# Reading a nanobody interface on an enterococcal PTS EIIB domain

A proline sits in the middle of this site, just where a long loop runs into a strand, with exposed backbone on either side and a helix nearby. The target is a PTS EIIB type-2 domain-containing protein from Enterococcus, and the binder is a nanobody. All structures and binding outcomes here are computed predictions, with no assay behind them.

Target sequence: MIMEKKNILVVCGNGAATSTMVLQTLKEMFDEKGVRVELAQKKVQEVNELIKDDYYDMVVSTSGTDFVNPHSIPVFSGVPLLTGLGKEQMLDDVLAALK

Starting nanobody: QVQLQESGGGLVQAGGSLRLSCAASGTISRLDAMGWYRQAPGKEREFVATIQGTGLTSYADSVKGRFTISRDNAKNTVYLQMNSLKPEDTAVYYCAVIRPRRRTLRYWGQGTQVTVSS

Backbone model:
Amino acid sequence: MIMEKKNILVVCGNGAATSTMVLQTLKEMFDEKGVRVELAQKKVQEVNELIKDDYYDMVVSTSGTDFVNPHSIPVFSGVPLLTGLGKEQMLDDVLAALK
Amino acid sequence: QVQLQESGGGLVQAGGSLRLSCAASGTISRLDAMGWYRQAPGKEREFVATIQGTGLTSYADSVKGRFTISRDNAKNTVYLQMNSLKPEDTAVYYCAVIRPRRRTLRYWGQGTQVTVSS
């Protein structure tokens, strides 16, 4: 099986510490699991336009999850990465949705 | 390997309500999305609503506030509650199961007709 690069849309609020934590946690997990990714950080207002096409493999958002998502791109709340509650399960689900 | 059976379509007056159901059989993962798409005569199939295995929902702007998608994971069944129906909602409604890692590989039902008269 060929491991192709996954394009992940990351949507965080206006907090730099929140963005850093989410991006770093995802990068560390994907590096550990050997999943090649590109993490693109975008504003919540851009999401609906960006996911009109079936380009991204996933969306992780701490800024809400109410998007118009015609391709059913997997969307995960990033809140467990901030609180630690349910973090392990959220990361397991993220990995399962990409493999 | 997934079979889908829609039900609940019919004829209704404008302003009325219908509830569509779709039972899925075969192998369904808890991460699979389920949803509804519709096709009016002479038009392309369009997105209506989806619900992911996590419970997250998405709606087309044209139905938001009027339609509600839900699912019963124990029954592998997805529902579409359609309120405040309009003649432009007239279409064949198709149930879908969408694999997250192979979203271009979707399983479709045979469709159920919804007709909304003025």
């Amino acid at each position: 099986m060929i491991m192709e690069k996954k394009n992940i849309l990351v949507v965080c609020g206006n907090g730099a510490a929140t963005s850093t934590m989410v991006l770093q946690t995802l990068k560390e997990m994907f590096d550990e699991k050997g999943v090649r990714v590109e993490l693109a950080q975008k504003k919540v207002q851009e999401v609906n336009e960006l996911i009109k096409d079936d380009y991204y493999d996933m969306v992780v958002s701490t800024s809400g999850t109410d998007f118009v998502n015609p391709h059913s791109i997997p969307v995960f709340s990033g809140v467990p990465l901030l609180t630690g509650l349910g973090k392990e399960q959220m990361l397991d689900d993220v990995l399962a949705a990409l493999k | 390997q997934v079979q889908l059976q829609e039900s609940g379509g019919g004829l209704v007056q404008a302003g009325g309500s219908l509830r569509l159901s779709c039972a899925a059989s075969g192998t369904i993962s808890r991460l699979d999305a389920m949803g509804w798409y519709r096709q009016a005569p002479g038009k392309e199939r369009e997105f209506v609503a989806t619900i992911q295995g996590t419970g997250l929902t998405s709606y087309a702007d044209s139905v938001k506030g009027r339609f509600t998608i839900s699912r019963d994971n124990a029954k592998n069944t997805v529902y579409l509650q359609m309120n405040s129906l309009k003649p432009e909602d007239t279409a064949v409604y198709y149930c879908a199961v969408i694999r997250p890692r192979r979203r271009t590989l979707r399983y479709w039902g045979q469709g159920t007709q919804v007709t909304v008269s003025s």

That proline is the target's Pro74. Numbering runs sequentially along each chain, without an antibody scheme. Each design is built on and compared with the parent sequence, meaning the best so far, and its changes carry forward only if it is predicted to bind better.

## The acidic loop and the helix face

The R103Y, R106K design is set against the parent sequence, and its predicted binding is inferior. The binder's Arg103, in CDR3, forms a salt bridge with target Asp54, hydrogen-bonds to the Tyr56 backbone and lies against Ile73 and Pro74. Tyrosine only grazes Asp54. Binder position 106 makes marginal contact with either side chain, so losing Arg103 is the likelier cause.

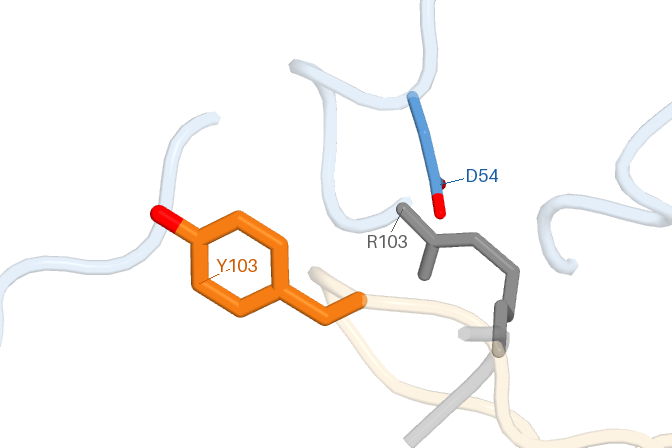
R103Y near target Asp54, with the old binder laid onto the new pose; in close-ups the old side chain is gray, the new one orange and target residues blue. Throughout, dashed lines are the polar contacts of just the one model drawn; some don't hold up in repeat predictions, and the text doesn't count them.

The short version for L31K with P100Y: likely much worse binding. The binder's Leu31, in CDR1, rests on the target helix at Asp93, Ala96 and Ala97, while lysine finds no lasting contact. In CDR3, Tyr100 leaves Ala97 for target Ser72 and Pro74, and binder Arg30 loses its salt bridge to Asp93. New hydrogen bonds to Ser72 apparently cannot make up for a weakened hold on the helix.

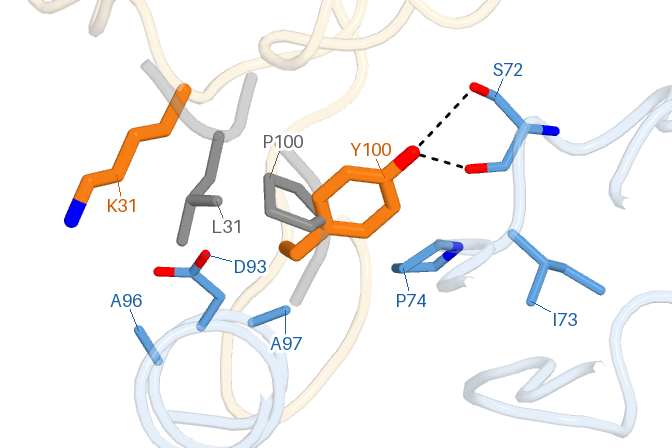
P100Y and L31K, with target Ser72, Pro74, Asp93, Ala96 and Ala97.

The R30K, T50K design is predicted to bind the target far worse. In the parent sequence, binder Arg30 pairs with target Asp93, and Thr50 in CDR2 just brushes Asn69 and Ser72. The variant cannot be placed reliably, so its contacts are unknown. A long, charged lysine may be hard to fit where a small threonine faces the target loop.

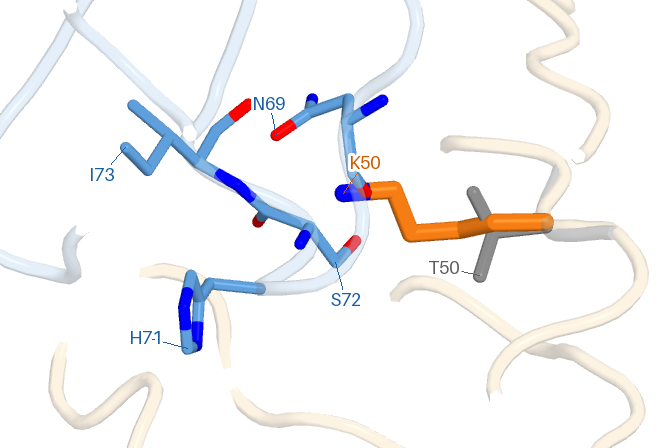
T50K beside target Asn69, His71, Ser72 and Ile73, with the variant laid onto the earlier design's pose.

With P100Y alone, the binder may well bind much less avidly, going by the prediction. Tyrosine sits against target Ala97 just as proline does, so the contacts don't explain the drop. The ring may be too bulky here. This change is enough for a large predicted loss without L31K.

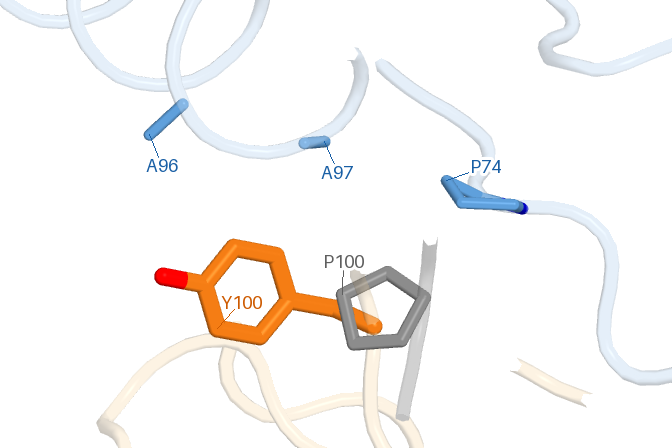
P100Y with target Pro74, Ala96 and Ala97.

## The long loop, the strand and the chain end

Against the parent sequence, S58H with R103F comes out far inferior in predicted binding. The binder's Ser58, in CDR2, hydrogen-bonds to the backbone of target Phe67 and Asn69. Histidine trades that for bonds to the Thr65 backbone and Asn69, plus some packing. Phe103 keeps none of the arginine's contacts, as might be expected of an uncharged ring facing an aspartate. Either change could be responsible.

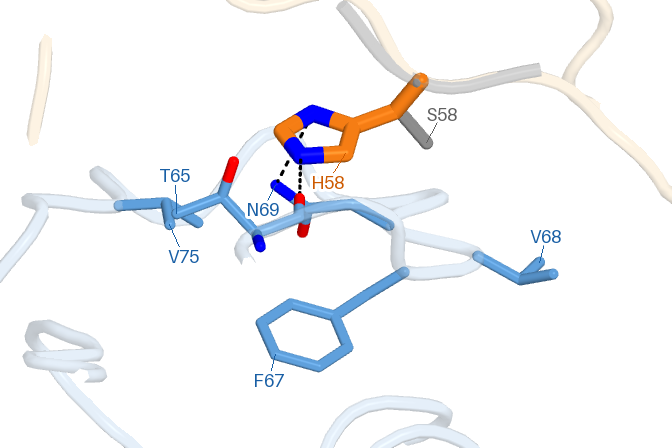
S58H among target Thr65, Phe67, Val68, Asn69 and Val75.

For L31I with L56R, the short version is that much weaker binding is expected. The binder's Ile31 keeps target Ala96 and Ala97 but loses Asp93. In CDR2, Arg56 retains leucine's packing against target Thr65 and Val75 and adds hydrogen bonds to both, while framework Phe47 slips off Val68. Placing a charge against valine may cost more than those bonds return, though the changes aren't separated.

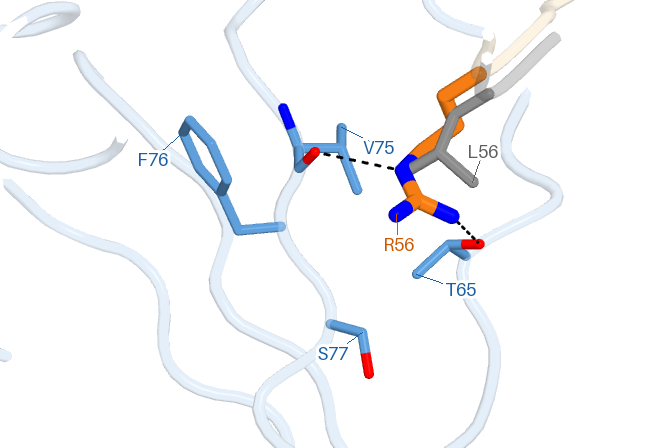
L56R with target Thr65, Val75, Phe76 and Ser77.

The R30K, R101E design binds about as well in the prediction. The binder's Lys30 drops the salt bridge to target Asp93. In CDR3, Glu101 still leans on the target's terminal Lys99 but lacks arginine's hydrogen bond to its backbone. Both bonds look dispensable, unless the changes offset each other. This also shifts suspicion toward T50K in the earlier R30K pairing.

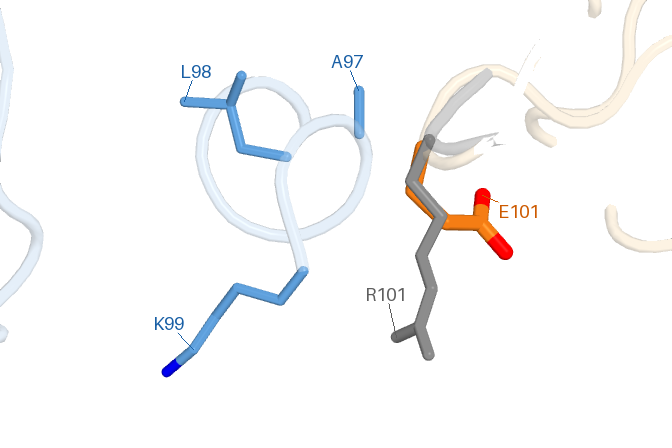
R101E beside target Ala97, Leu98 and Lys99.

With L31F and L56F, the binder is modelled to bind much less avidly. Each phenylalanine keeps its leucine's target partners and also reaches target Phe76, so the contacts alone don't account for the result. One possibility is that rigid rings fit this surface less comfortably than aliphatic side chains do.

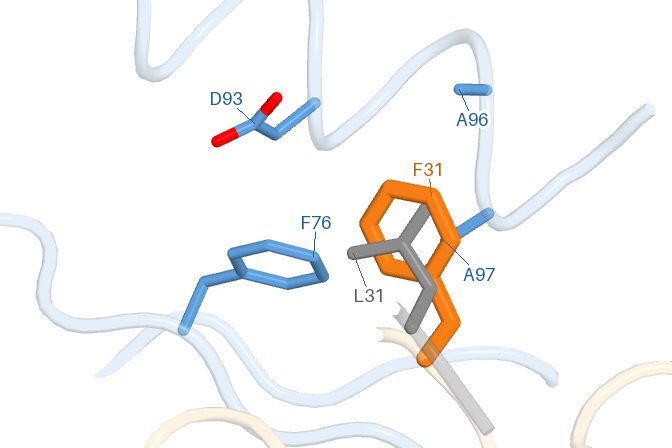
L31F against target Phe76, Asp93, Ala96 and Ala97.

Set beside the parent sequence, Q52L with S58W shows far inferior predicted binding. The binder's Gln52, in CDR2, hydrogen-bonds to the backbone of target Ile73 and Val75, on either side of Pro74, while Ser58 bonds to the loop backbone. No trustworthy pose emerges for the variant. Leucine's side chain cannot hydrogen-bond and tryptophan needs far more room than serine, so both are plausible causes.

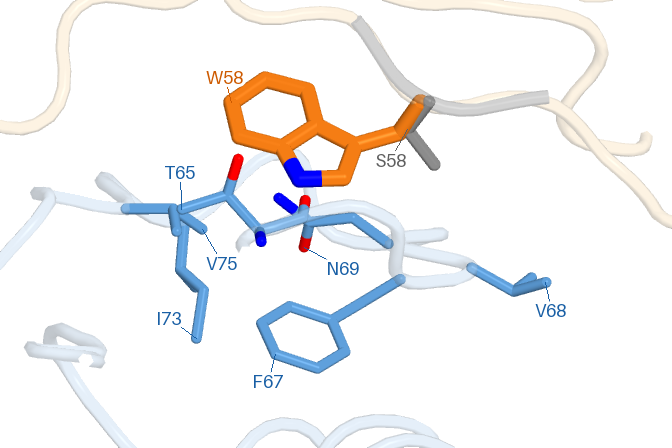
S58W with target Thr65, Phe67, Val68, Asn69, Ile73 and Val75.

In brief for R103K: likely worse binding. The binder's lysine stays with the acidic loop, forming a salt bridge to target Asp57 and hydrogen bonds to the Asp54 and Tyr55 backbone. It gives up arginine's Asp54 salt bridge, Tyr56 bond and packing on Ile73 and Pro74. Positive charge alone seems insufficient, perhaps because arginine's broad, flat tip can serve both stretches of the target at once.

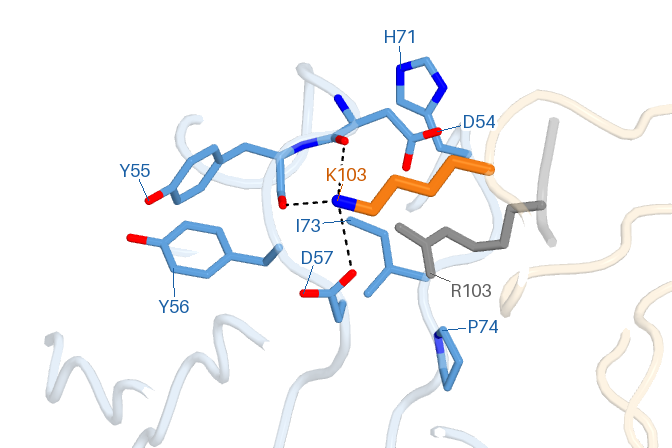
R103K with target Asp54, Tyr55, Asp57, Ile73 and Pro74.

## Around the target's Ser72, Pro74 and Val75

The T54I, I98P design is computed to bind far worse. In the parent sequence, binder Thr54 in CDR2 only skims target Phe76, and Ile98 in CDR3 sits against Ser72. The variant's pose is too uncertain to read. Proline removes a backbone NH and restricts the chain, which could distort the base of CDR3, but T54I may contribute too.

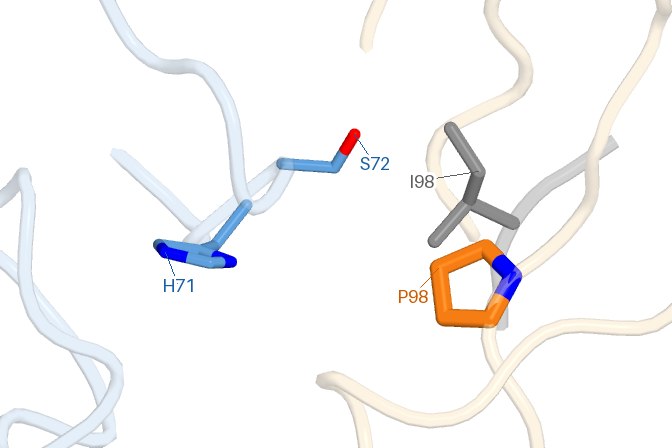
I98P near target His71 and Ser72.

With I98L, the prediction is that the binder may well bind less avidly. Leucine only brushes target His71 and Ser72, where isoleucine rests firmly on Ser72. Binder Thr50 gains contact with Ser72, but Gln52 loses Pro74 and Arg103 loses Ile73. These side chains are isomers, so the branch near the backbone probably matters for seating the neighbours.

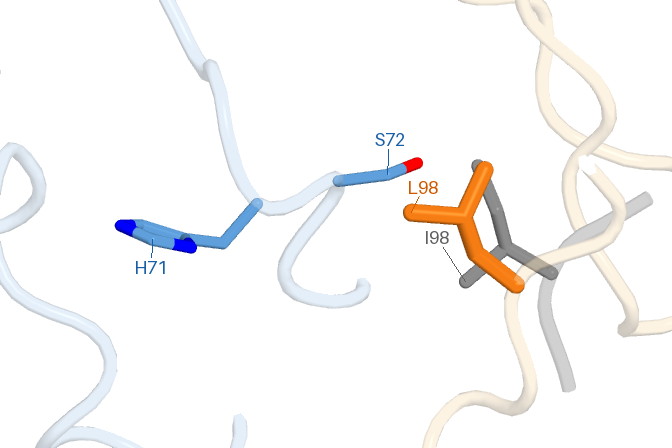
I98L near target His71 and Ser72.

The L56I, T104S design is compared with the parent sequence, and its predicted binding is superior. The binder's Ile56 covers target Thr65 and Val75, as leucine does. In CDR3, Ser104 gives up threonine's faint contact with Asp54. Binder Phe47 loses Val68, and Gln52 loses Ile73 and Pro74, so the contacts offer no clear explanation and neither change can take the credit. Both carry forward into the new parent sequence.

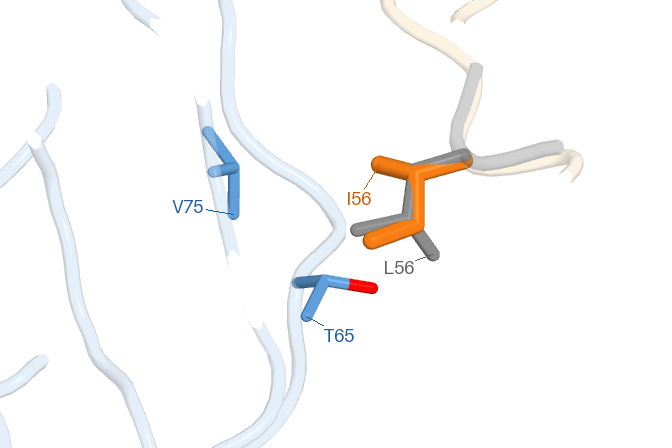
L56I against target Thr65 and Val75.

The short version for Q52I: likely much worse binding. In this parent sequence, binder Gln52 lies against target Val75 and hydrogen-bonds to its backbone. Isoleucine hardly reaches Pro74 or Val75, and binder Pro100 loses Pro74 as well. The target's exposed backbone appears to need a polar partner, which would also fit the earlier design containing Q52L.

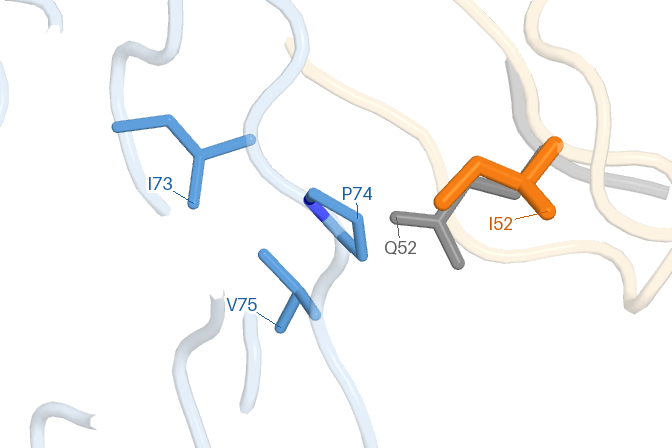
Q52I with target Ile73, Pro74 and Val75.

The P100V design is predicted to bind about as well. The binder's valine nestles against target Pro74 and Ala97, the partners proline now has. Taken with the tyrosine result, this suggests that compact size matters more than the proline ring itself. The parent sequence keeps Pro100.

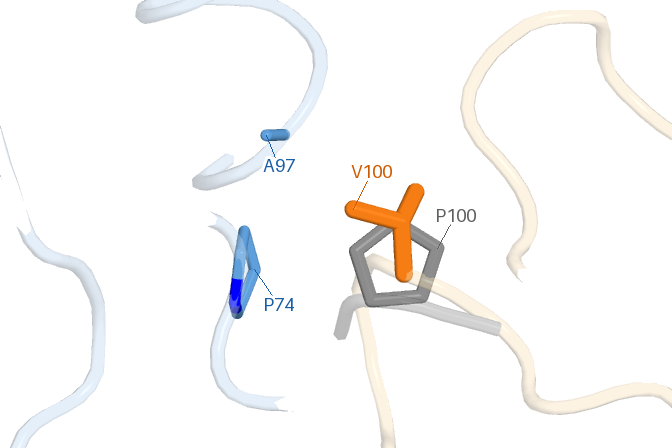
P100V with target Pro74 and Ala97.

## The helix face, CDR1 and the long loop

With P100M and R101L, the binder is expected to bind far less avidly. The binder's Met100 keeps target Pro74 but loses Ala97. Leu101 touches Ala97 and Lys99, giving up Leu98 and the hydrogen bond to the Lys99 backbone. Since the design containing Glu101 tolerates losing that bond, the longer side chain at 100 is the stronger suspect, though it isn't isolated.

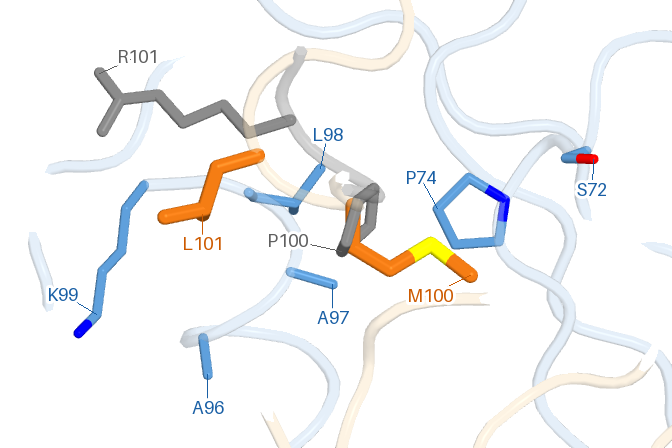
R101L and P100M with target Pro74, Ala97, Leu98 and Lys99.

Next to the parent sequence, L31Q with R106L has far inferior predicted binding. The binder's Gln31 touches target Ala96 and Ala97 in place of leucine's Phe76, Asp93 and Ala96. Leu106 loses the hydrogen bond that Arg106 now makes to the target's His71 backbone, and binder Arg103 comes away from Ile73 and Pro74. CDR1 and CDR3 are both disturbed, so the loss can't be pinned on either change.

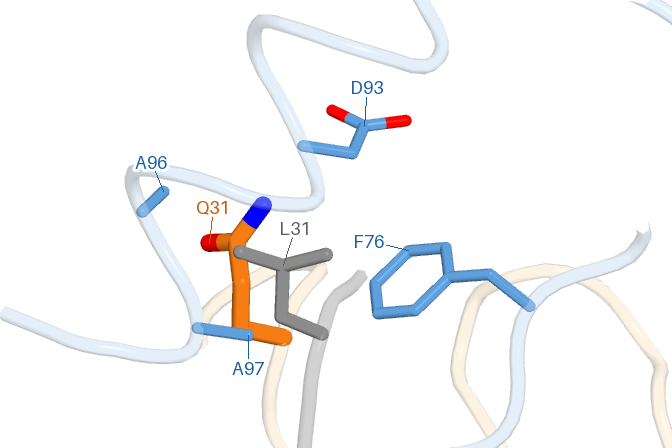
L31Q with target Phe76, Asp93, Ala96 and Ala97.

For S29F, in short: likely better binding. Neither serine nor phenylalanine at this CDR1 position holds a lasting contact with the target. Nearby, however, binder Leu31 regains target Ala97, and Gln52 recovers its Ile73 backbone bond and Pro74 packing. The effect is presumably indirect, with the ring perhaps settling CDR1 into a more suitable shape. S29F joins the parent sequence.

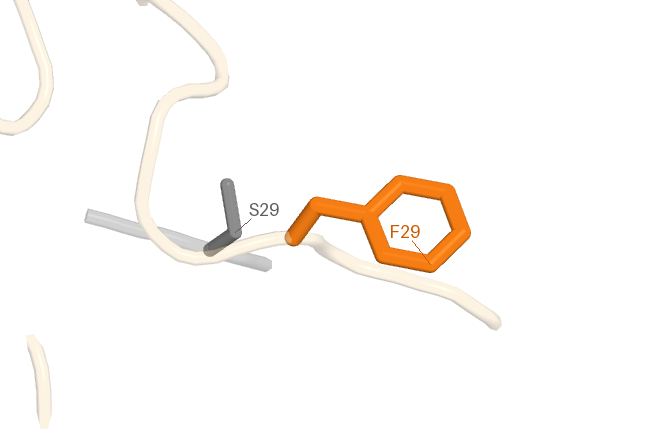
S29F, with no target residue close enough to be drawn.

The S58F design binds worse in the prediction. The binder's phenylalanine lies against target Phe67, Asn69 and Val75 but cannot make serine's hydrogen bonds to the backbone. Binder Thr54 gains Phe76, while Leu31 loses Ala97. Added packing seems a poor trade for a small hydroxyl here, consistent with the designs containing His58 and Trp58.

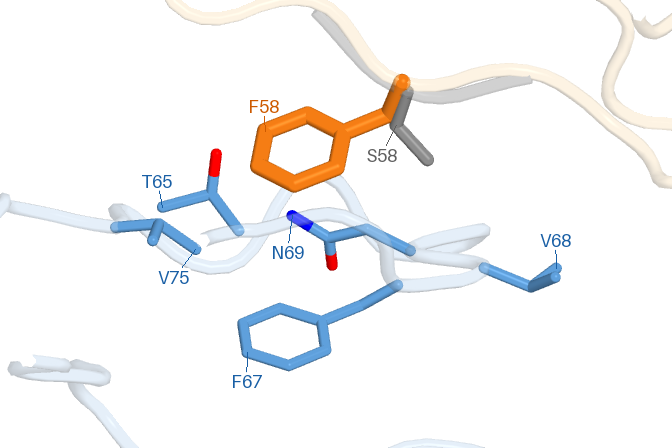
S58F among target Thr65, Phe67, Val68, Asn69 and Val75.

## What this target wants from a binder

The best design overall carries S29F, L56I and T104S. It is predicted to bind far better than the starting nanobody, and its interface is modelled with confidence.

Final nanobody: QVQLQESGGGLVQAGGSLRLSCAASGTIFRLDAMGWYRQAPGKEREFVATIQGTGITSYADSVKGRFTISRDNAKNTVYLQMNSLKPEDTAVYYCAVIRPRRRSLRYWGQGTQVTVSS

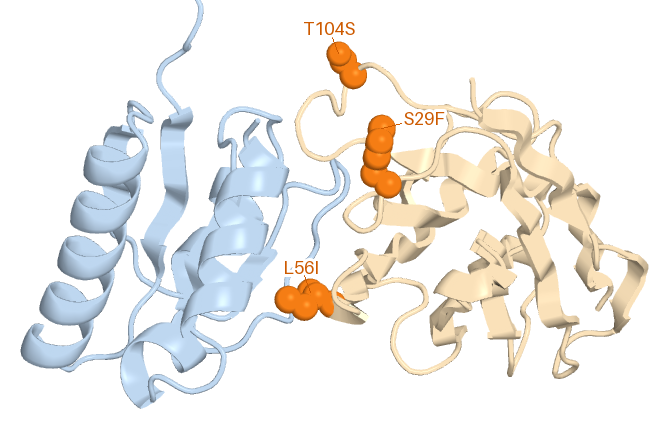
The whole final complex, with the target pale blue, the binder pale orange and the side chains that differ from the start as orange spheres.

The predictions favor polar side chains that meet the target's exposed backbone: the binder's Gln52 at Ile73 and Val75, and its small Ser58 at Phe67 and Asn69. They prefer arginine at binder position 103, even over lysine, spanning target Asp54, Tyr56, Ile73 and Pro74. Framework Tyr37, Phe47 and Lys64 also contact the long target loop, but are never varied.

For packing, the predictions favor modest aliphatic side chains on the binder: Ile98 against target Ser72, and proline or valine at 100 against Pro74 and Ala97. Leu31 on the helix and Ile56 on Thr65 and Val75 fit that pattern, although those positions are only changed alongside others. Phe29 appears to help without touching the target, while Arg30 and Arg101 look more negotiable.

On these predictions, avoid bulk at binder positions 58 and 100, a nonpolar side chain at 52, and replacing Ile98 or Arg103. Be wary too of counting on extra contacts, since several designs gain them and are still predicted to bind worse.